The target is a bacterial protein of the metallopeptidase family, and the sequence used here may be only one domain of it.

Target sequence: MAEGRGERIVATLDLETFTRLAGAIADELPPRLLRDLNGGISVLPGKKRDGKYYLMGEYIEDPVLGKVIFIHYGSFREILGNAPVEEWEEELRETIVHELRHHVESLAGVDDLSVEEEEELAAEEEENGASSG

Starting nanobody: QVQLVESGGGLVQAGGSLRLSCAASGFTGNKLVLYWYRQAPGKEREWVAAILLPGDITEYADSVKGRFTISRDNAKNTVYLQMNSLKPEDTAVYYCYVYQGRDYWGQGTQVTVSA

Here is the predicted structure of the unmutated complex.
Amino acid sequence: MAEGRGERIVATLDLETFTRLAGAIADELPPRLLRDLNGGISVLPGKKRDGKYYLMGEYIEDPVLGKVIFIHYGSFREILGNAPVEEWEEELRETIVHELRHHVESLAGVDDLSVEEEEELAAEEEENGASSG
Amino acid sequence: QVQLVESGGGLVQAGGSLRLSCAASGFTGNKLVLYWYRQAPGKEREWVAAILLPGDITEYADSVKGRFTISRDNAKNTVYLQMNSLKPEDTAVYYCYVYQGRDYWGQGTQVTVSA
């Protein structure tokens, strides 16, 4: 039996538009927060699961890839679908800032973030609907 | 300035194989996600495969998993798309794409799979 329903993939943002948006968000961030992120912010097309949850982003330190943030477009598509573009942008910004906190915390080693870094992260988390915002 | 040039398209019978190439140059740094897209007549452009450079992490659309393989030639800054077990629904213009400050698209290469 051919199934002709339920597979409509009408995501508000396609992959290339999503990739441009991620780049624009990164360009708006304070440069200090991005220091030594030598693998950059990379948009990967697929979805990624962590148990029963979709993983929207992740921060990785890898001998080959360096320090990199992955953003999983497919996970956004599964969660957001045809939601308004504003929700896509809000969630994407929230995801990027969340992973960036991991990067900045890793740079600090065993110490807490500097007051300046924490203030910059908190400001970004509050603007444009970051996670705890 | 990023430049992308696709090649390797052609006419092939169902079940056959083709290998597409994307010669990529002009990006800053050595870190990049390169995407293959395709657009069939009357349809929206759709993502097919991606490779993260370096590290060569690859991802595929469900419709091509197990049939297509994306890879690269370190010596030539060329990314390949090996397409096996081709089906008529794979008929499309295939594009490579990168984002580095803005969109960069190649000119496209036509793949036609006859029944």

The site combines a helix carrying target L15, E16, T19 and R20 with strands and loops around target G39, P45, L65 and F70. The nanobody meets the helix mainly with its framework and CDR3, and the rest mainly with CDR1 and CDR2. Numbering is sequential along each chain, with no antibody scheme, and residues are the binder's unless labelled as the target's. All structures and binding effects are computed, not measured.

## Design 1

With K31N+Y35D+I57L+Y97D, the modelled interaction is much weaker than in the starting nanobody, our current lead. No reliable pose emerges. Y35 had packed against target L15 and P45, and Y97 against target E16. Aspartates remove both rings and add negative charge near an acidic residue, a plausible cause, though the four mutations cannot be separated.

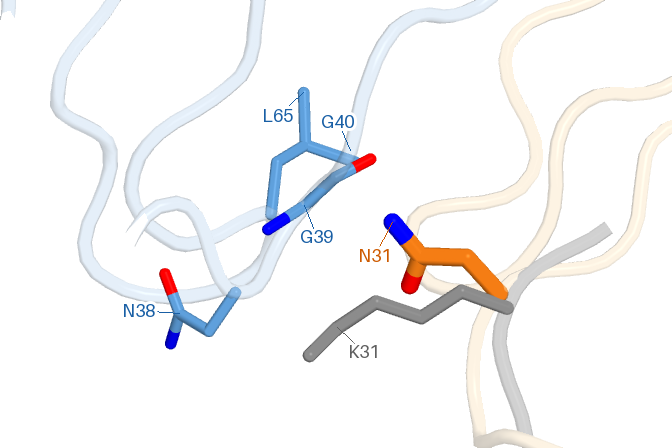
K31N, overlaid on the earlier pose near target N38, G39 and L65, with the old side chain gray, the new one orange and target residues blue. In every panel, a dashed line is a polar contact in that particular model; the discussion ignores those that don't recur across predictions.

## Design 2

Y99F, in CDR3, also weakens the modelled interaction greatly. Tyrosine lies against target T19, R20 and G23; phenylalanine, lacking only the hydroxyl, keeps the first two. That small difference hardly explains so large a drop.

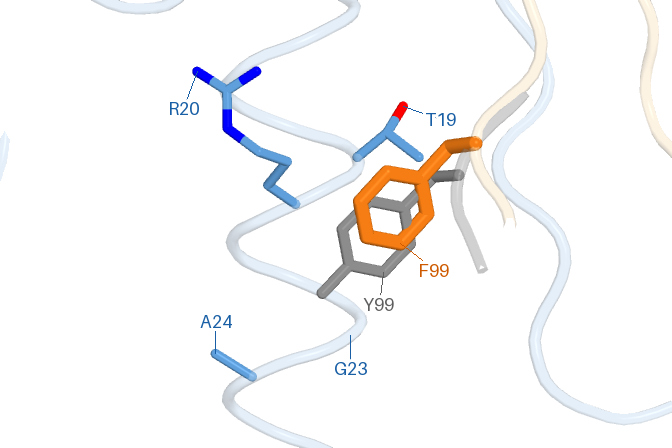
Y99F beside target T19, R20 and G23.

## Design 3

Y35D+D103A gives a far weaker modelled interaction. The binder has no dependable placement. Y35 had hydrogen-bonded to the backbone of target V43, which aspartate is probably too short to reach, and alanine cannot replace the salt bridge from D103 to target R20. Either loss could matter.

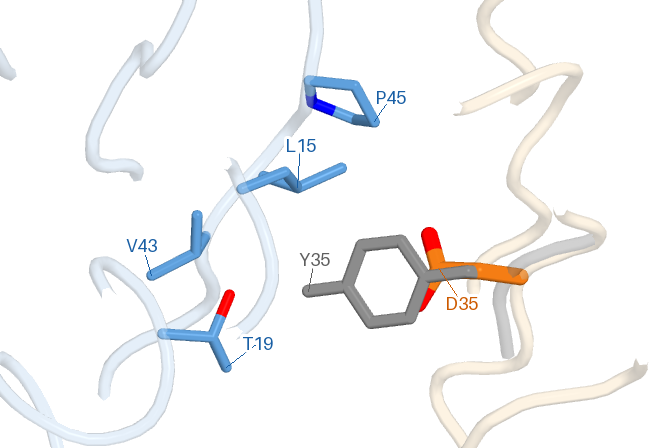
Y35D, overlaid on the earlier pose near target L15, V43 and P45.

## Design 4

K31Q makes the modelled interaction stronger and becomes the current lead. This CDR1 position still rests on target G39, and now also hydrogen-bonds to the backbone of target L65. A neutral amide, able to donate and accept hydrogen bonds, seems to suit these loops better than lysine.

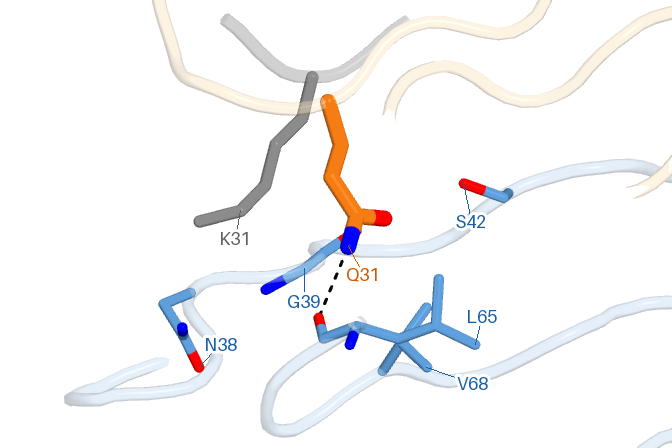
K31Q among target G39, S42, L65 and V68.

## Design 5

After N30R, the modelled interaction is essentially unchanged, so the current lead stands. Asparagine had no persistent target contact. Arginine reaches target N38, but that touch apparently adds little.

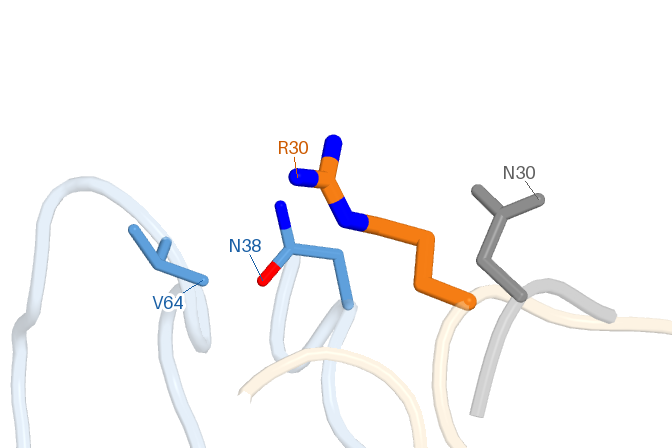
N30R near target N38 and V64.

## Design 6

The modelled interaction gets weaker with Q31R. Arginine retains the contact with target G39 and the backbone bond to target L65, and even adds packing on the latter, so lost contacts are not the explanation. Since lysine also trails glutamine, a long, positive side chain may fit poorly here.

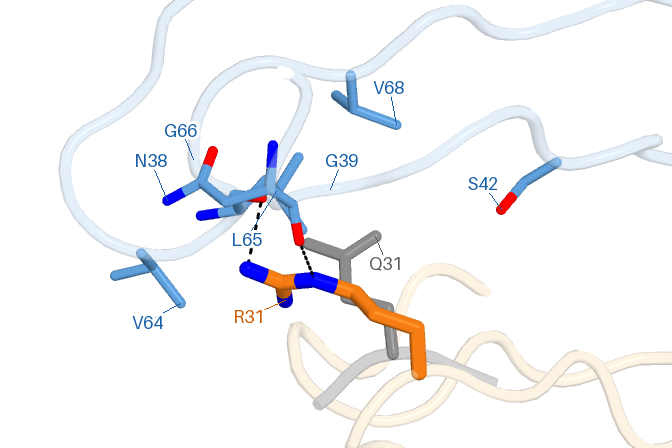
Q31R beside target G39, L65 and V68.

## Design 7

V33I+P54V+E59P+Y99I leaves the modelled interaction much weaker. The pose becomes uncertain. V33 and P54 only grazed the target, whereas E59 hydrogen-bonded to the backbone of target G46 and Y99 covered the helix. Proline cannot make that bond and may distort the binder's strand, while isoleucine lacks a flat ring, but no single culprit can be identified.

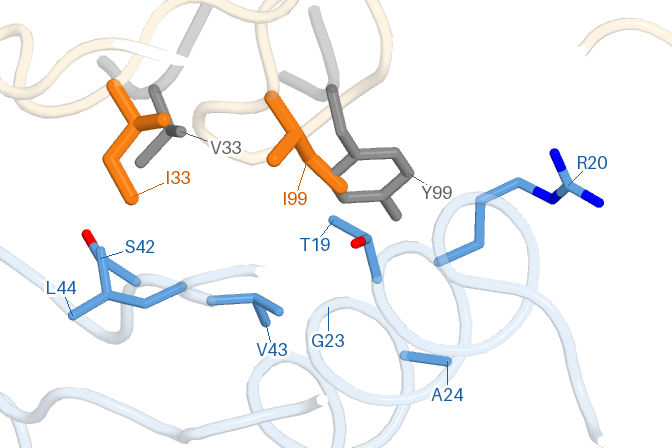
Y99I and V33I, with target T19, R20, G23, S42, V43 and L44.

## Design 8

Under Y35P+Y99E, the modelled interaction again weakens sharply. No trustworthy pose is found. The pair removes the rings that contacted target L15 and P45 at one spot and target T19, R20 and G23 at another. Proline may also disrupt the strand supporting position 35.

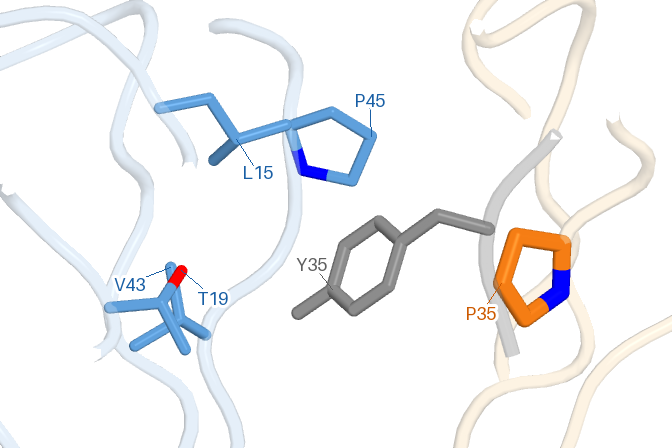
Y35P near target L15, V43 and P45.

## Design 9

N30R+E59Y+Y99F+D103E strengthens the modelled interaction, and all four mutations enter the current lead. R30 now hydrogen-bonds to the backbone of target P63 and lies against target L65 and G66. Y59 trades glutamate's backbone bond for broader packing across target L44, P45 and G46. F99 touches target T19 and G23, while E103 preserves the salt bridge to target R20 despite lying near the like charge of target E16. Elsewhere, I57 leaves target F70 and Y97 leaves target E16.

Alone, N30R was neutral and Y99F very costly, so a mutation's effect can depend on its company. None of the four can claim the gain individually.

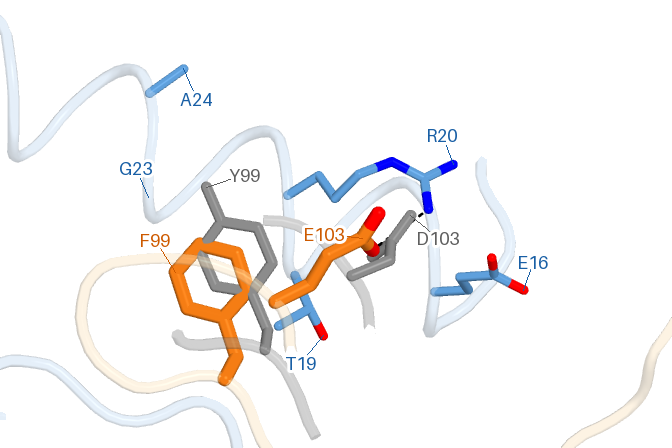
Y99F and D103E beside target E16, T19, R20 and G23.

## Design 10

L32I+G55V yields a stronger modelled interaction and takes over as the current lead. Position 32 has no lasting target contact before or after. V55, in CDR2, gains packing on target L65 as P54 gives it up, and Q31 picks up target F70. Valine against leucine is a sensible hydrophobic match, although I32 might help indirectly by shaping CDR1.

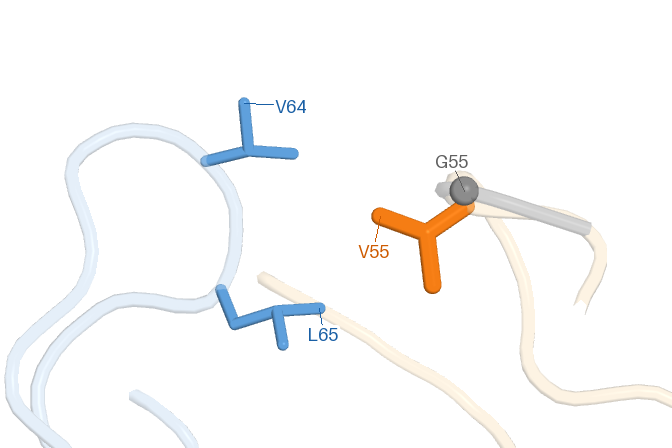
G55V next to target V64 and L65.

## Design 11

A50N+Y59W weakens the modelled interaction. Position 50 still touches target P45, but tryptophan loses tyrosine's contact with target G46, and Y35 slips off target P45. Two larger side chains may crowd the space around this proline.

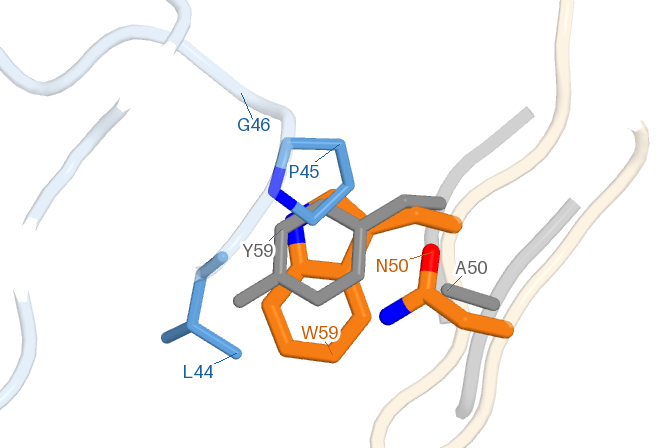
Y59W and A50N around target L44, P45 and G46.

## Design 12

Reverting with R30N leaves the modelled interaction about the same, and the current lead keeps R30. Arginine's backbone bonds to target P63 and V64 disappear, but asparagine hydrogen-bonds to target N38 and still lies against target L65 and G66. The two arrangements appear roughly equivalent.

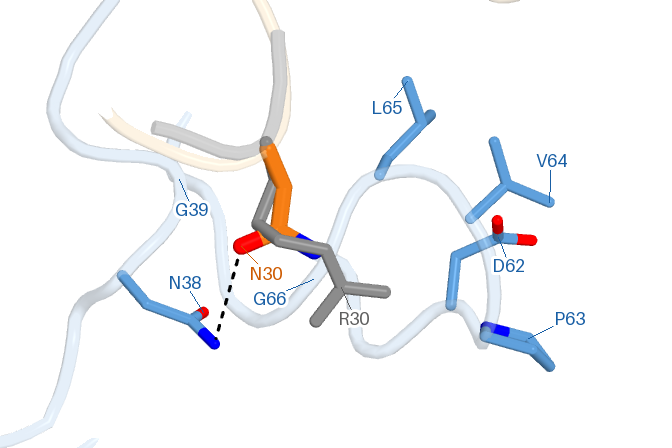
R30N among target N38, P63, V64, L65 and G66.

## Design 13

With Y59F, the modelled interaction becomes weaker. Both rings cover target L44, P45 and G46, so the contacts offer no explanation. The comparison points to a role for the hydroxyl, though no hydrogen bond from it to the target is evident.

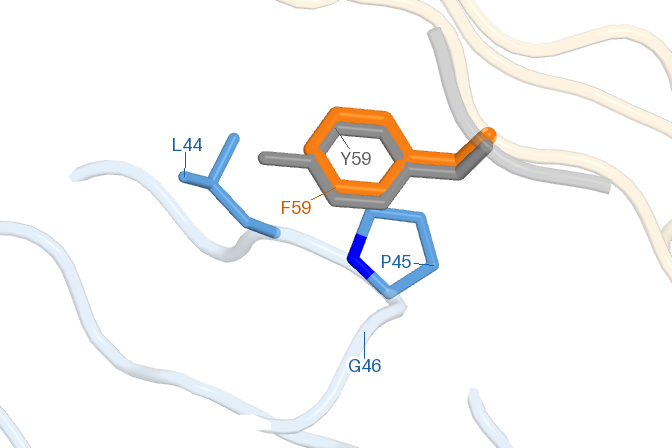
Y59F against target L44, P45 and G46.

## Design 14

R30E+Y35F+Y97F+F99L produces a weaker modelled interaction. E30 keeps only the packing on target L65 and G66. F35 still meets target L15 and P45 but, without a hydroxyl, cannot bond to the backbone of target V43. F97 retains target T19, while L99 loses target R20 and G23. The decline may reflect several of these losses together.

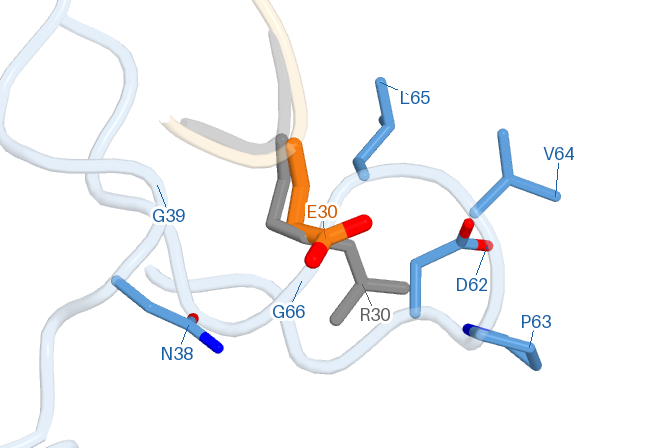
R30E near target N38, P63, V64, L65 and G66.

## Design 15

The modelled interaction is far weaker with R30G+Y59L+F99N+G101V. No convincing pose remains. G101 only brushed target D27, but the other mutations remove arginine's loop contacts and the rings over target P45 and the helix. Disturbing three patches at once is probably too much.

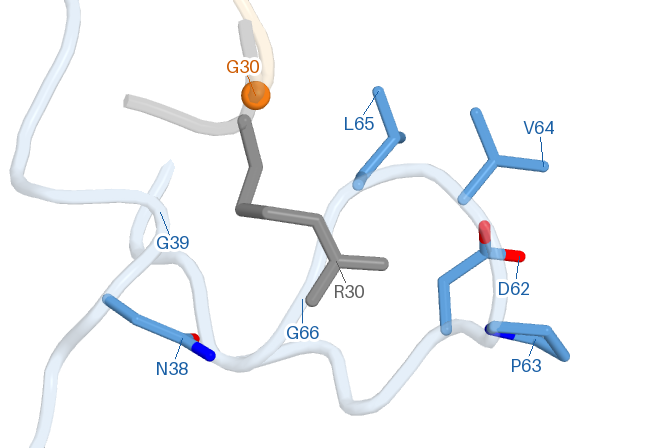
R30G near target N38, P63, V64, L65 and G66.

## Design 16

R30N+L52G+V55G+Y59E makes the modelled interaction much weaker. The glycines give up packing on target F70 and L65, and N30 now only skims the latter. E59 regains its backbone bond to target G46 but loses target L44. Meanwhile Q31 loses its hydrogen bonds to target G39 and S42 as I32 moves against them. Because R30N alone was tolerated, the CDR2 mutations are the likelier cause.

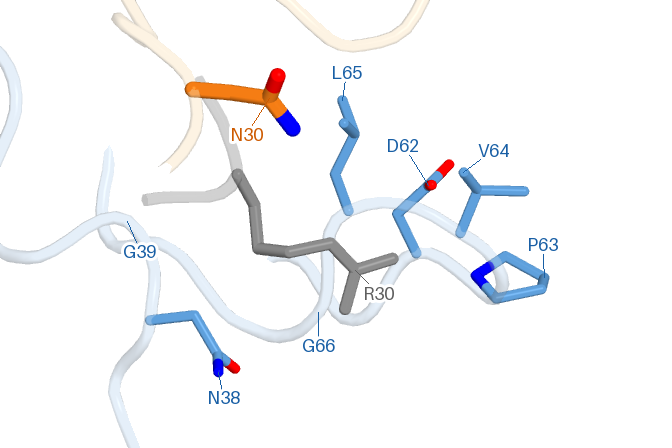
R30N beside target N38, V64, L65 and G66.

## What the target wants

The best overall is design 10, carrying N30R+K31Q+L32I+G55V+E59Y+Y99F+D103E. Its modelled interaction is far stronger than the starting nanobody's, and its interface is predicted with confidence.

Final sequence: QVQLVESGGGLVQAGGSLRLSCAASGFTGRQIVLYWYRQAPGKEREWVAAILLPVDITYYADSVKGRFTISRDNAKNTVYLQMNSLKPEDTAVYYCYVFQGREYWGQGTQVTVSA

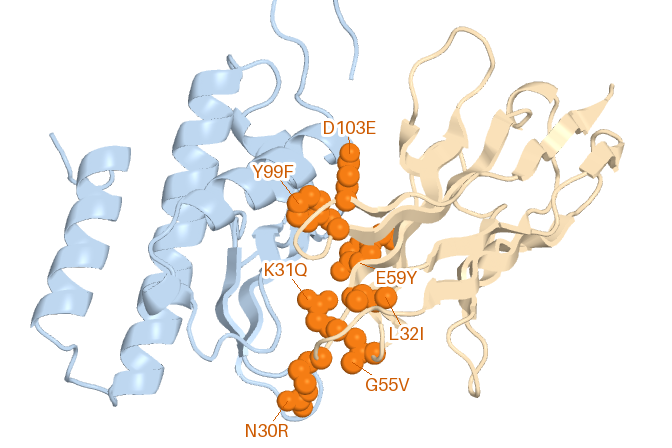
The final complex, with the target pale blue, the binder pale orange and side chains that differ from the start as orange spheres.

Around target L15 and P45, the predictions favor aromatic cover from Y35, W47 and Y59, with small A50 alongside. Tyrosine beats phenylalanine at 59, and at 35 it supplies a backbone hydrogen bond. On the helix, they favor a ring at 99 and an acid at 103 facing target R20, though this evidence comes mostly from combined mutations and the preferred ring depends on context. Framework Y37, R45 and W105 surround target E16 in the final model but were never varied.

At the loops, the predictions favor neutral glutamine at 31, either arginine or asparagine at 30, and hydrophobic L52 and V55 against target F70 and L65. They argue against lysine or arginine at 31, and against combinations that put aspartate or proline at 35, add bulk at both 50 and 59, or strip CDR2 of its hydrophobic side chains.